Side-chain swaps in a minibinder designed against ureidoglycolate hydrolase

The target was a bacterial ureidoglycolate hydrolase, an enzyme of purine breakdown. Its site comprised a loop and short helix spanning Asn97 to Glu103, together with a strand containing Val152 and Asp153 and the following loop through Phe158. All structures and binding effects described here came from computation, and none was measured experimentally.

Target sequence: MKTIKAQQLSNENFSPYGYFAKMQNPNSINFGTEPVKFYRDIIQIPVVSMENISFSICQVEKRDFIIQKIECHSRCYEGILPLDGDVFIHVAHSSQNNVYPFEAIQVFMVPQYTMVILKAGVWHHAPFAVNSTINTLIILPERTYANDCIRVDIPEEFQLQIIL

Starting binder, 80 residues: MRRVRLAIGESDDYIVFQFTIDEDDGRGRSRKTWVFPFPKDDPDAYEALLRFLRRKYGEGVEDDPEFRAALERVRRRLRR

Modelled complex:
Amino acid sequence: MKTIKAQQLSNENFSPYGYFAKMQNPNSINFGTEPVKFYRDIIQIPVVSMENISFSICQVEKRDFIIQKIECHSRCYEGILPLDGDVFIHVAHSSQNNVYPFEAIQVFMVPQYTMVILKAGVWHHAPFAVNSTINTLIILPERTYANDCIRVDIPEEFQLQIIL
Amino acid sequence: MRRVRLAIGESDDYIVFQFTIDEDDGRGRSRKTWVFPFPKDDPDAYEALLRFLRRKYGEGVEDDPEFRAALERVRRRLRR
């Protein structure tokens, strides 16, 4: 089984795929002090369709770190926020013909409470829970999985195992 | 009913064949998309692709008109 190493997020290495921010950013605008801290306007997701935005939970149990599936949404950005643990995400840059660019896959560790915004067309799939079952908040236009989803399965001989 | 579509991608080092197979058995429709990346000069690419398709869709895939059309495009791109 060929392997792929998980990377730490940095602005430089993640910029082809999107952007991210720690949601409790102490350098953010803060209108108050104890007992109320309001970390406003930390990160923005473009709203590019007329559809309502949905907020969903993707609950992932820990499973083998094998990349078997990939998908993309060509007409919208996607928000991913690990709520109660760390995840791996696997991503590849968008392609003009919706053919998965196999050799361009990268893996990142996303800490709890770091929001990731994926650019339209970026290939990805359900995150991997690093330690134990975790919940992720998913932000997408409603009905994206019906209206704007290309799902690709990776034959076993081409699957990669994520390593630290 | 079965429909087979092939999209072909290319990078610096790889040719990628992406097959989408739609099947409708009267009770509902299914869609499966498979990706097959090969190094550009892999002499075994066609046979490896064919072996996978036979395993998933039957030994007669080269005789299926939908698969045959897509497989002919694969051979042309691989120049075999």

In the starting model, the binder's third strand paired with the target's strand through backbone hydrogen bonds from Thr33 and Val35 to Asp153. The binder's second strand lay against the target's Val99, Phe102 and Glu103, and its first helix reached Pro155 and Glu157. Each trial applied one or more swaps to the incumbent, the best binder up to that point, and was judged against it.

Trial 1. With Asp13Arg+Trp34Tyr+Val35Ala in place, the target was predicted to be engaged far worse than by the incumbent. Arg13, in a binder loop, picked up contacts with the target's Glu103, but the third strand lost ground. Tyr34 kept Asp153 without reaching Pro155, and Ala35 kept Tyr100 while giving up Val152, Ile154 and the backbone bond to Asp153. The loosened strand may have outweighed the loop's gains, although no single swap could be blamed from this trial.

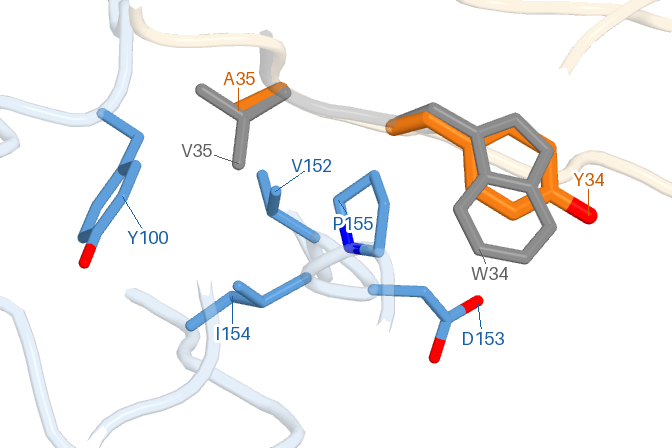
Val35Ala and Trp34Tyr near the target's Tyr100, Asp153 and Pro155, with old side chains in gray, new ones in orange and target residues in blue. These views use one predicted model apiece and draw its polar contacts as dashes; the discussion ignores those that don't recur across predictions.

Trial 2. For the mutant Thr33Ile+Phe36Trp+Pro37Glu, predicted target binding was greatly diminished. No reliable pose emerged. These third-strand positions had rested on the target's Val152, on Pro155, and on Phe102 and Phe158, respectively. A carboxylate between two phenylalanines was a plausible liability, but the added bulk at 33 and 36 could also have contributed.

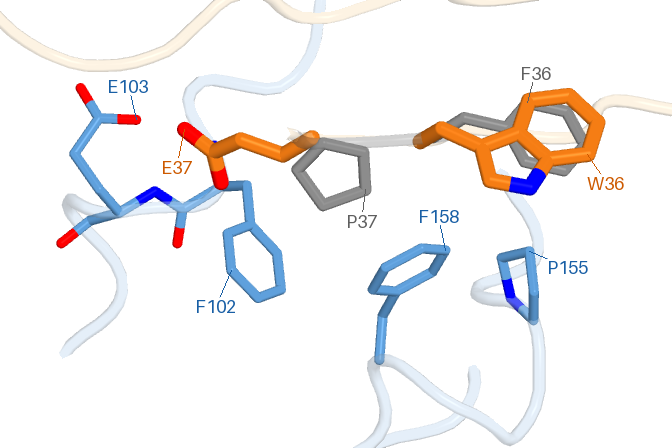
Pro37Glu and Phe36Trp overlaid on the incumbent's pose, near the target's Phe102, Pro155 and Phe158.

Trial 3. Introducing Trp34Tyr alone gave a steep decline in predicted binding. The binder's tryptophan had lain across the target's Asp153 and Pro155, and with tyrosine the complex could not be modelled with confidence. Proline rings stack well on aromatic faces, and the smaller phenol probably could not span what the indole had covered. This swap could by itself have accounted for trial 1.

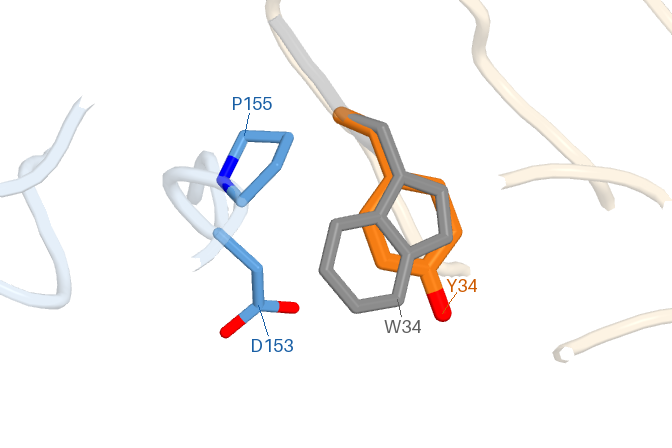
Trp34Tyr beside the target's Asp153 and Pro155.

Trial 4. In the presence of Pro37Tyr, modelled binding to the target appeared severely diminished. The binder's Pro37 had nestled against the target's Phe102 and Phe158, whereas the variant had no well-defined placement. An aromatic ring might seem to suit such neighbours, but tyrosine was much larger and also removed proline's restraint on the backbone.

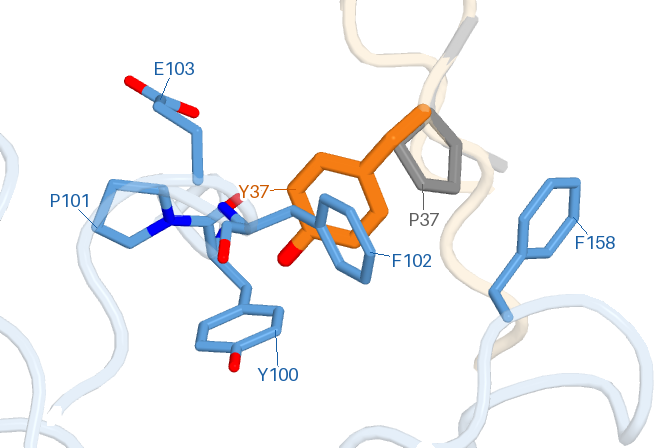
Pro37Tyr overlaid on the incumbent's pose, near the target's Tyr100, Phe102 and Phe158.

Trial 5. The modelled interface after Lys32Pro was plausibly far less stable. The binder's Lys32 had lain against the target's Asp153 and formed a salt bridge with it, and the position of the variant was uncertain. Proline removed the positive charge and, lacking an amide hydrogen, may also have distorted the strand just ahead of its pairing with the target.

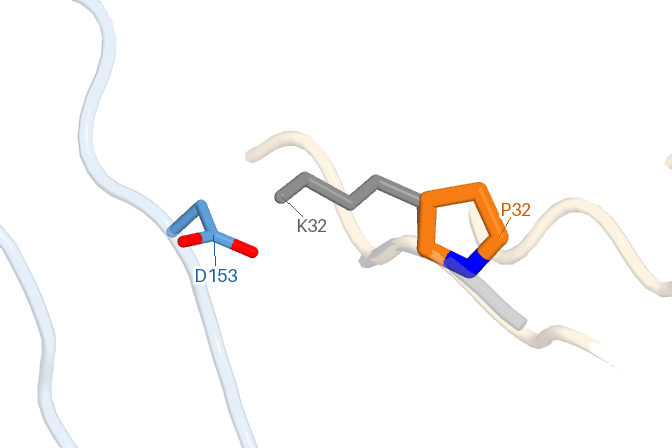
Lys32Pro overlaid on the incumbent's pose, beside the target's Asp153.

Trial 6. With Lys32Ser+Trp34Tyr+Val35Ala in place, predicted engagement of the target was much poorer than the incumbent's. Ser32, short and neutral, made no lasting contact in place of the salt bridge to the target's Asp153. Tyr34 and Ala35 shed the same contacts as in trial 1, and the binder's Ile8 lost its backbone hydrogen bond to Asn97. Because Trp34Tyr was already costly alone, the price of the serine remained unknown.

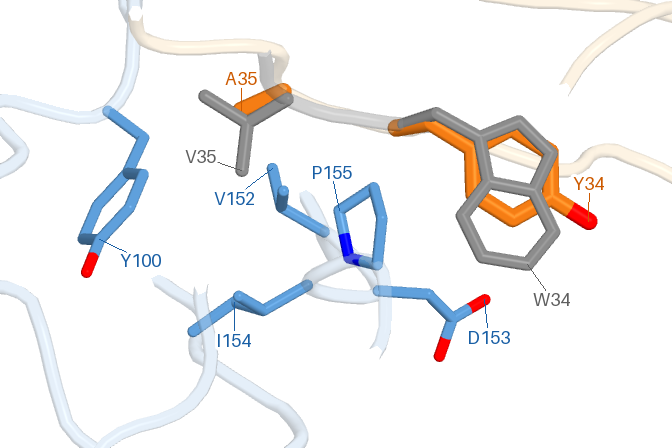
Val35Ala and Trp34Tyr near the target's Tyr100, Val152, Asp153 and Pro155.

Trial 7. The mutant Gln18Leu+Val35Ala+Arg55Ile showed sharply diminished binding in the prediction. No dependable pose was found. Leucine could not reproduce the hydrogen bonds from Gln18, on the binder's second strand, to the target's backbone at Asn98 and Tyr100. Isoleucine could not replace the salt bridge from Arg55, on the helix, to Glu157, and alanine offered less surface at 35. These effects were not separable.

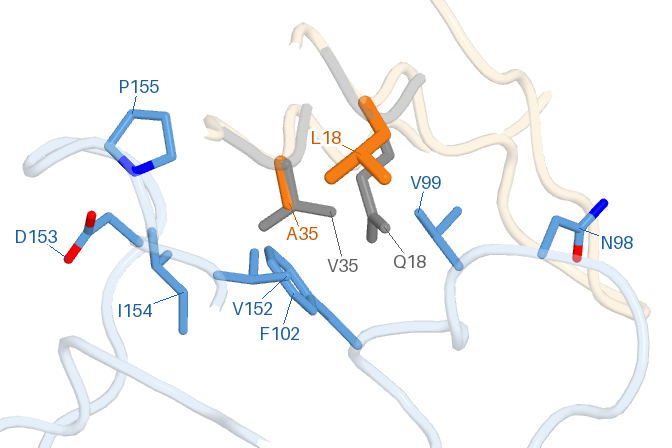
Val35Ala and Gln18Leu near the target's Asn98, Val99, Val152 and Ile154.

Trial 8. Introducing Gln18Arg+Val35Ile+Phe36Gln brought a large drop in computed binding. The complex again lacked a trustworthy arrangement. Arginine could donate hydrogen bonds but was perhaps too long for glutamine's place against the target's backbone. Isoleucine added bulk where the binder's Val35 had met Tyr100, Val152 and Ile154, and Gln36 took an aromatic face away from Pro155. Any of these could have mattered.

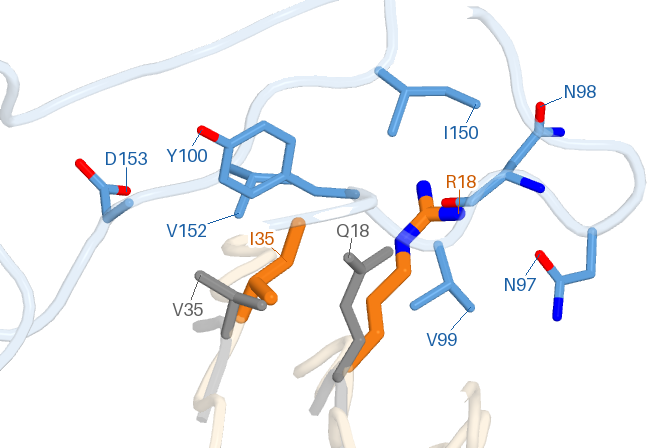
Val35Ile and Gln18Arg overlaid on the incumbent's pose, near the target's Asn98, Tyr100 and Val152.

Trial 9. In the presence of Asp13Arg+Thr33Val+Ala48Ile, predicted binding appeared enhanced, and this variant became the incumbent. The binder's Asp13 had made no lasting target contact, whereas Arg13 formed a salt bridge and a backbone hydrogen bond with the target's Glu103. Val33 kept threonine's contact with Val152 and its backbone pairing with Asp153, presenting a methyl in place of a hydroxyl to a nonpolar neighbour. Ile48, on the helix, only grazed Phe158, which the binder's Phe36 now also contacted. Charge complementarity and a more hydrophobic contact were both reasonable explanations, but none of the swaps was tested alone.

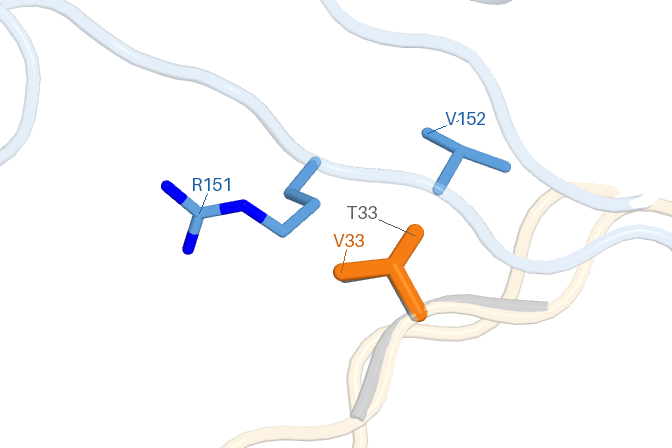
Thr33Val beside the target's Arg151 and Val152.

Trial 10. After Tyr14Val, the predicted interface was plausibly less stable. Tyr14, on the binder's second strand, had covered the target's Phe102 and Glu103, but valine reached only Glu103. The backbone bond from Arg13 to Glu103 and the contact of Phe36 with Phe158 also disappeared, suggesting that the large ring helped seat the binder beyond its own position.

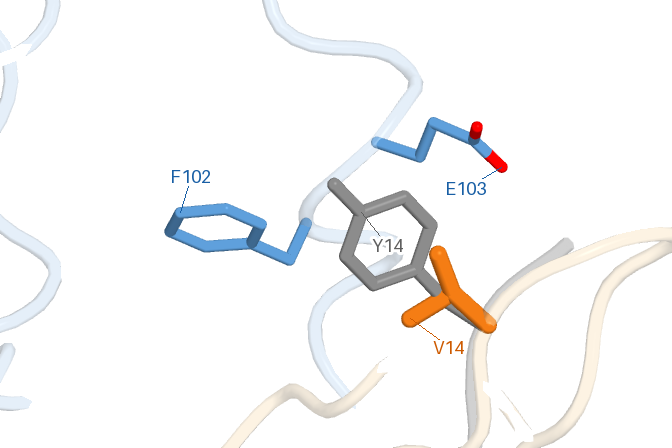
Tyr14Val beside the target's Phe102 and Glu103.

Trial 11. With Ala7Tyr+Tyr14Lys+Arg55Val in place, the target was expected to be engaged far worse than by the incumbent. The model did not settle on a pose. Lys14 might have complemented the target's Glu103, but like valine it offered Phe102 no ring. Tyr7 added bulk on the binder's first strand, where alanine had just brushed Val99, and Val55 removed the charge facing Glu157. Only position 14 had shown sensitivity on its own.

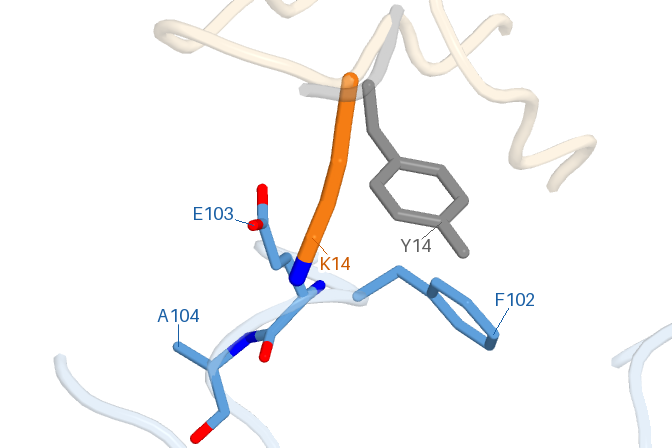
Tyr14Lys overlaid on the incumbent's pose, near the target's Phe102 and Glu103.

Trial 12. For the mutant Pro37Leu, computed target binding was heavily diminished. No convincing pose remained, although leucine was nonpolar and smaller than the tyrosine tried earlier. Hydrophobicity alone therefore seemed insufficient against the target's Phe102 and Phe158, pointing to proline's compact shape or its backbone geometry.

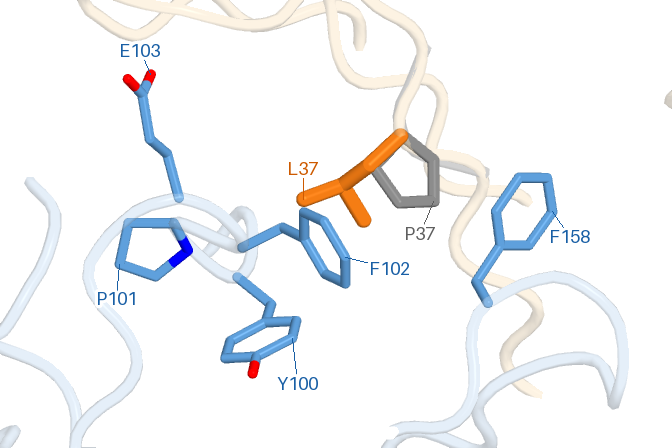
Pro37Leu overlaid on the incumbent's pose, near the target's Phe102 and Phe158.

Trial 13. Introducing Val33Pro+Val35Lys+Arg55Asn produced a large decline in modelled binding. The variant could not be placed reliably. Both binder valines had paired through their backbones with the target's Asp153, and proline at 33 lacked the amide hydrogen used in such pairing. Lys35 would have carried a charge toward the largely nonpolar Tyr100, Val152 and Ile154, and Asn55 could not form a salt bridge with Glu157. The share of each was unresolved.

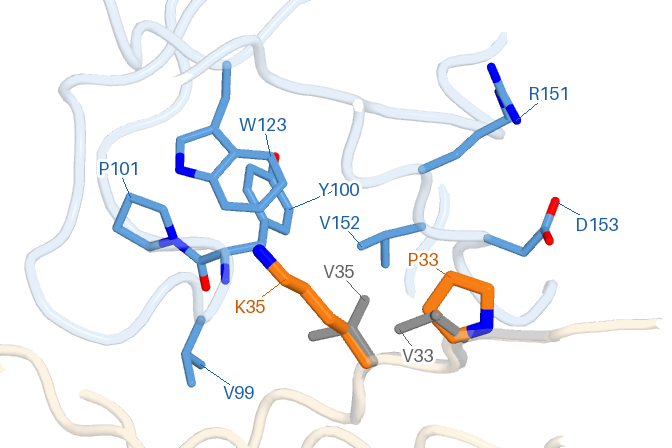
Val35Lys and Val33Pro overlaid on the incumbent's pose, near the target's Tyr100, Val152 and Asp153.

Trial 14. In the presence of Val35Ala alone, computed binding appeared enhanced, and the swap was carried into the incumbent. Ala35 gave up the target's Val152 and Ile154 but kept Tyr100 and, unlike in trials 1 and 6, the backbone bond to Asp153. The binder's Tyr14 gained a hydrogen bond to the target's Lys2, while Arg55 lost its salt bridge to Glu157. These contacts did not clearly explain the gain, though a smaller side chain may have let the strand settle more comfortably. The earlier losses involving Ala35 probably reflected its companion swaps or the different background.

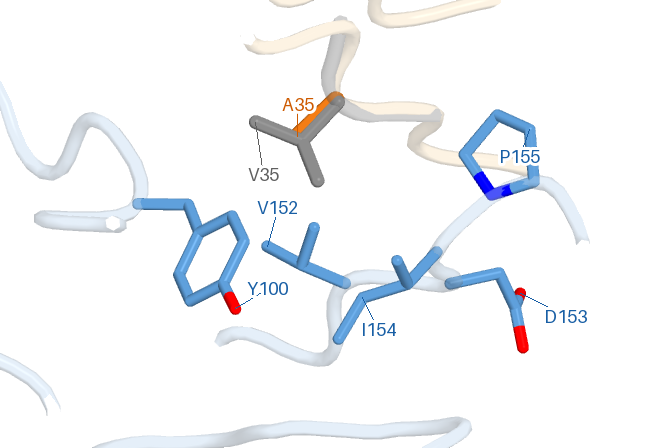
Val35Ala near the target's Tyr100, Val152, Asp153 and Ile154.

Trial 15. The interface computed after Phe38Val was plausibly less stable. Phe38, on the binder's third strand, had rested against the target's Phe158, and the shorter valine made no persistent target contact. The salt bridge from Arg55 to Glu157 returned but did not offset the loss, suggesting that aromatic packing was worth more here than that ion pair.

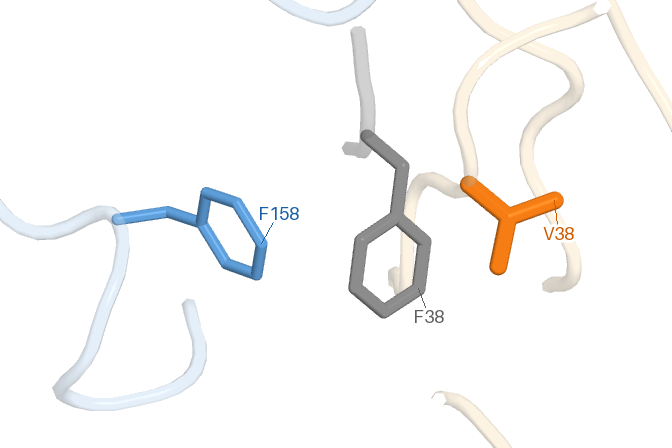
Phe38Val beside the target's Phe158.

Trial 16. With Ile48Tyr in place, the target was predicted to be engaged worse than by the incumbent. Tyrosine on the binder's helix pressed against the target's Glu157 and Phe158, which isoleucine had only skimmed. However, a backbone hydrogen bond that the incumbent made from its Asp12 to Glu103 was lost. The larger ring may have shifted the binder, gaining contact on one side of the site at the expense of the other.

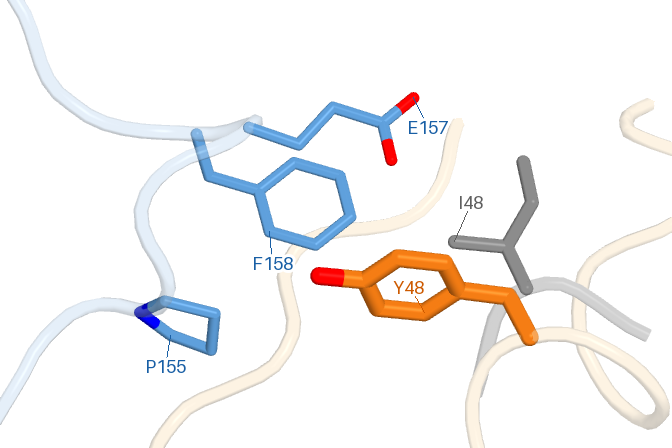
Ile48Tyr near the target's Pro155, Glu157 and Phe158.

Trial 17. The mutant Phe36Trp+Pro37Val+Ile48Val had greatly diminished predicted binding. No credible pose was obtained. All three binder positions had bordered the target's Phe158, with Phe36 also on Pro155 and Pro37 on Phe102. Given earlier results, removing the proline was the likeliest cause, but the bulkier Trp36 and shorter Val48 could not be excluded.

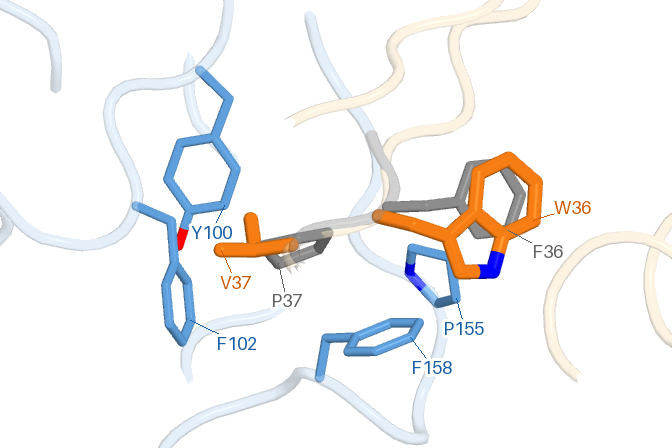
Pro37Val and Phe36Trp overlaid on the incumbent's pose, near the target's Phe102, Pro155 and Phe158.

Trial 18. Introducing Pro37Val alone led to a steep fall in expected binding. The binder's Val37 still touched the target's Phe102 and Phe158 and added Tyr100, so lost contacts did not explain the result. Since tyrosine, leucine and valine each fared badly alone, the position probably depended on proline's ring shape or the backbone conformation it imposed.

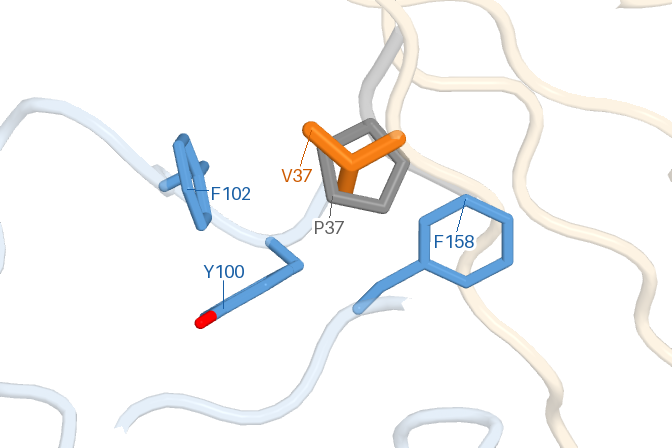
Pro37Val near the target's Tyr100, Phe102 and Phe158.

The best design overall was that of trial 14, carrying Asp13Arg+Thr33Val+Val35Ala+Ala48Ile. It was predicted to bind better than the starting binder, and its interface was modelled with confidence.

Final binder: MRRVRLAIGESDRYIVFQFTIDEDDGRGRSRKVWAFPFPKDDPDAYEILLRFLRRKYGEGVEDDPEFRAALERVRRRLRR

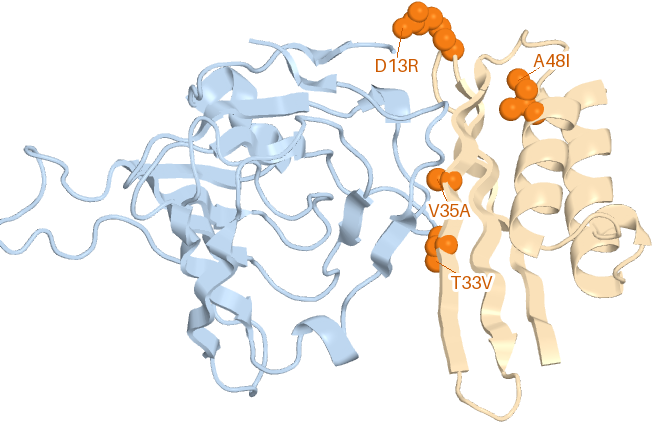
The whole final complex, with the target in pale blue, the binder in pale orange and side chains that differ from the start as orange spheres.

The predictions favored a binder strand paired with the target's Asp153 through the backbone at 33 and 35, with a small alanine at 35 beside Tyr100. The best-supported side chains were tryptophan at 34 over Pro155, proline at 37 against Phe102 and Phe158, and aromatic rings at 14 and 38 facing those same phenylalanines. Lys32 opposite Asp153 also fared far better than proline. Arg13 opposite Glu103, Val33 against Val152 and Ile48 near Phe158 were favored as a group, while Gln18 against the target's backbone and Phe36 on Pro155 were retained without being tested singly. The salt bridge from Arg55 to Glu157 appeared dispensable. The predictions disfavored replacing Pro37, shrinking the rings at 14, 34 or 38, placing tyrosine at 48 and introducing proline at the start of the pairing strand, and combinations that put a charge at 35 or 37 also fared poorly.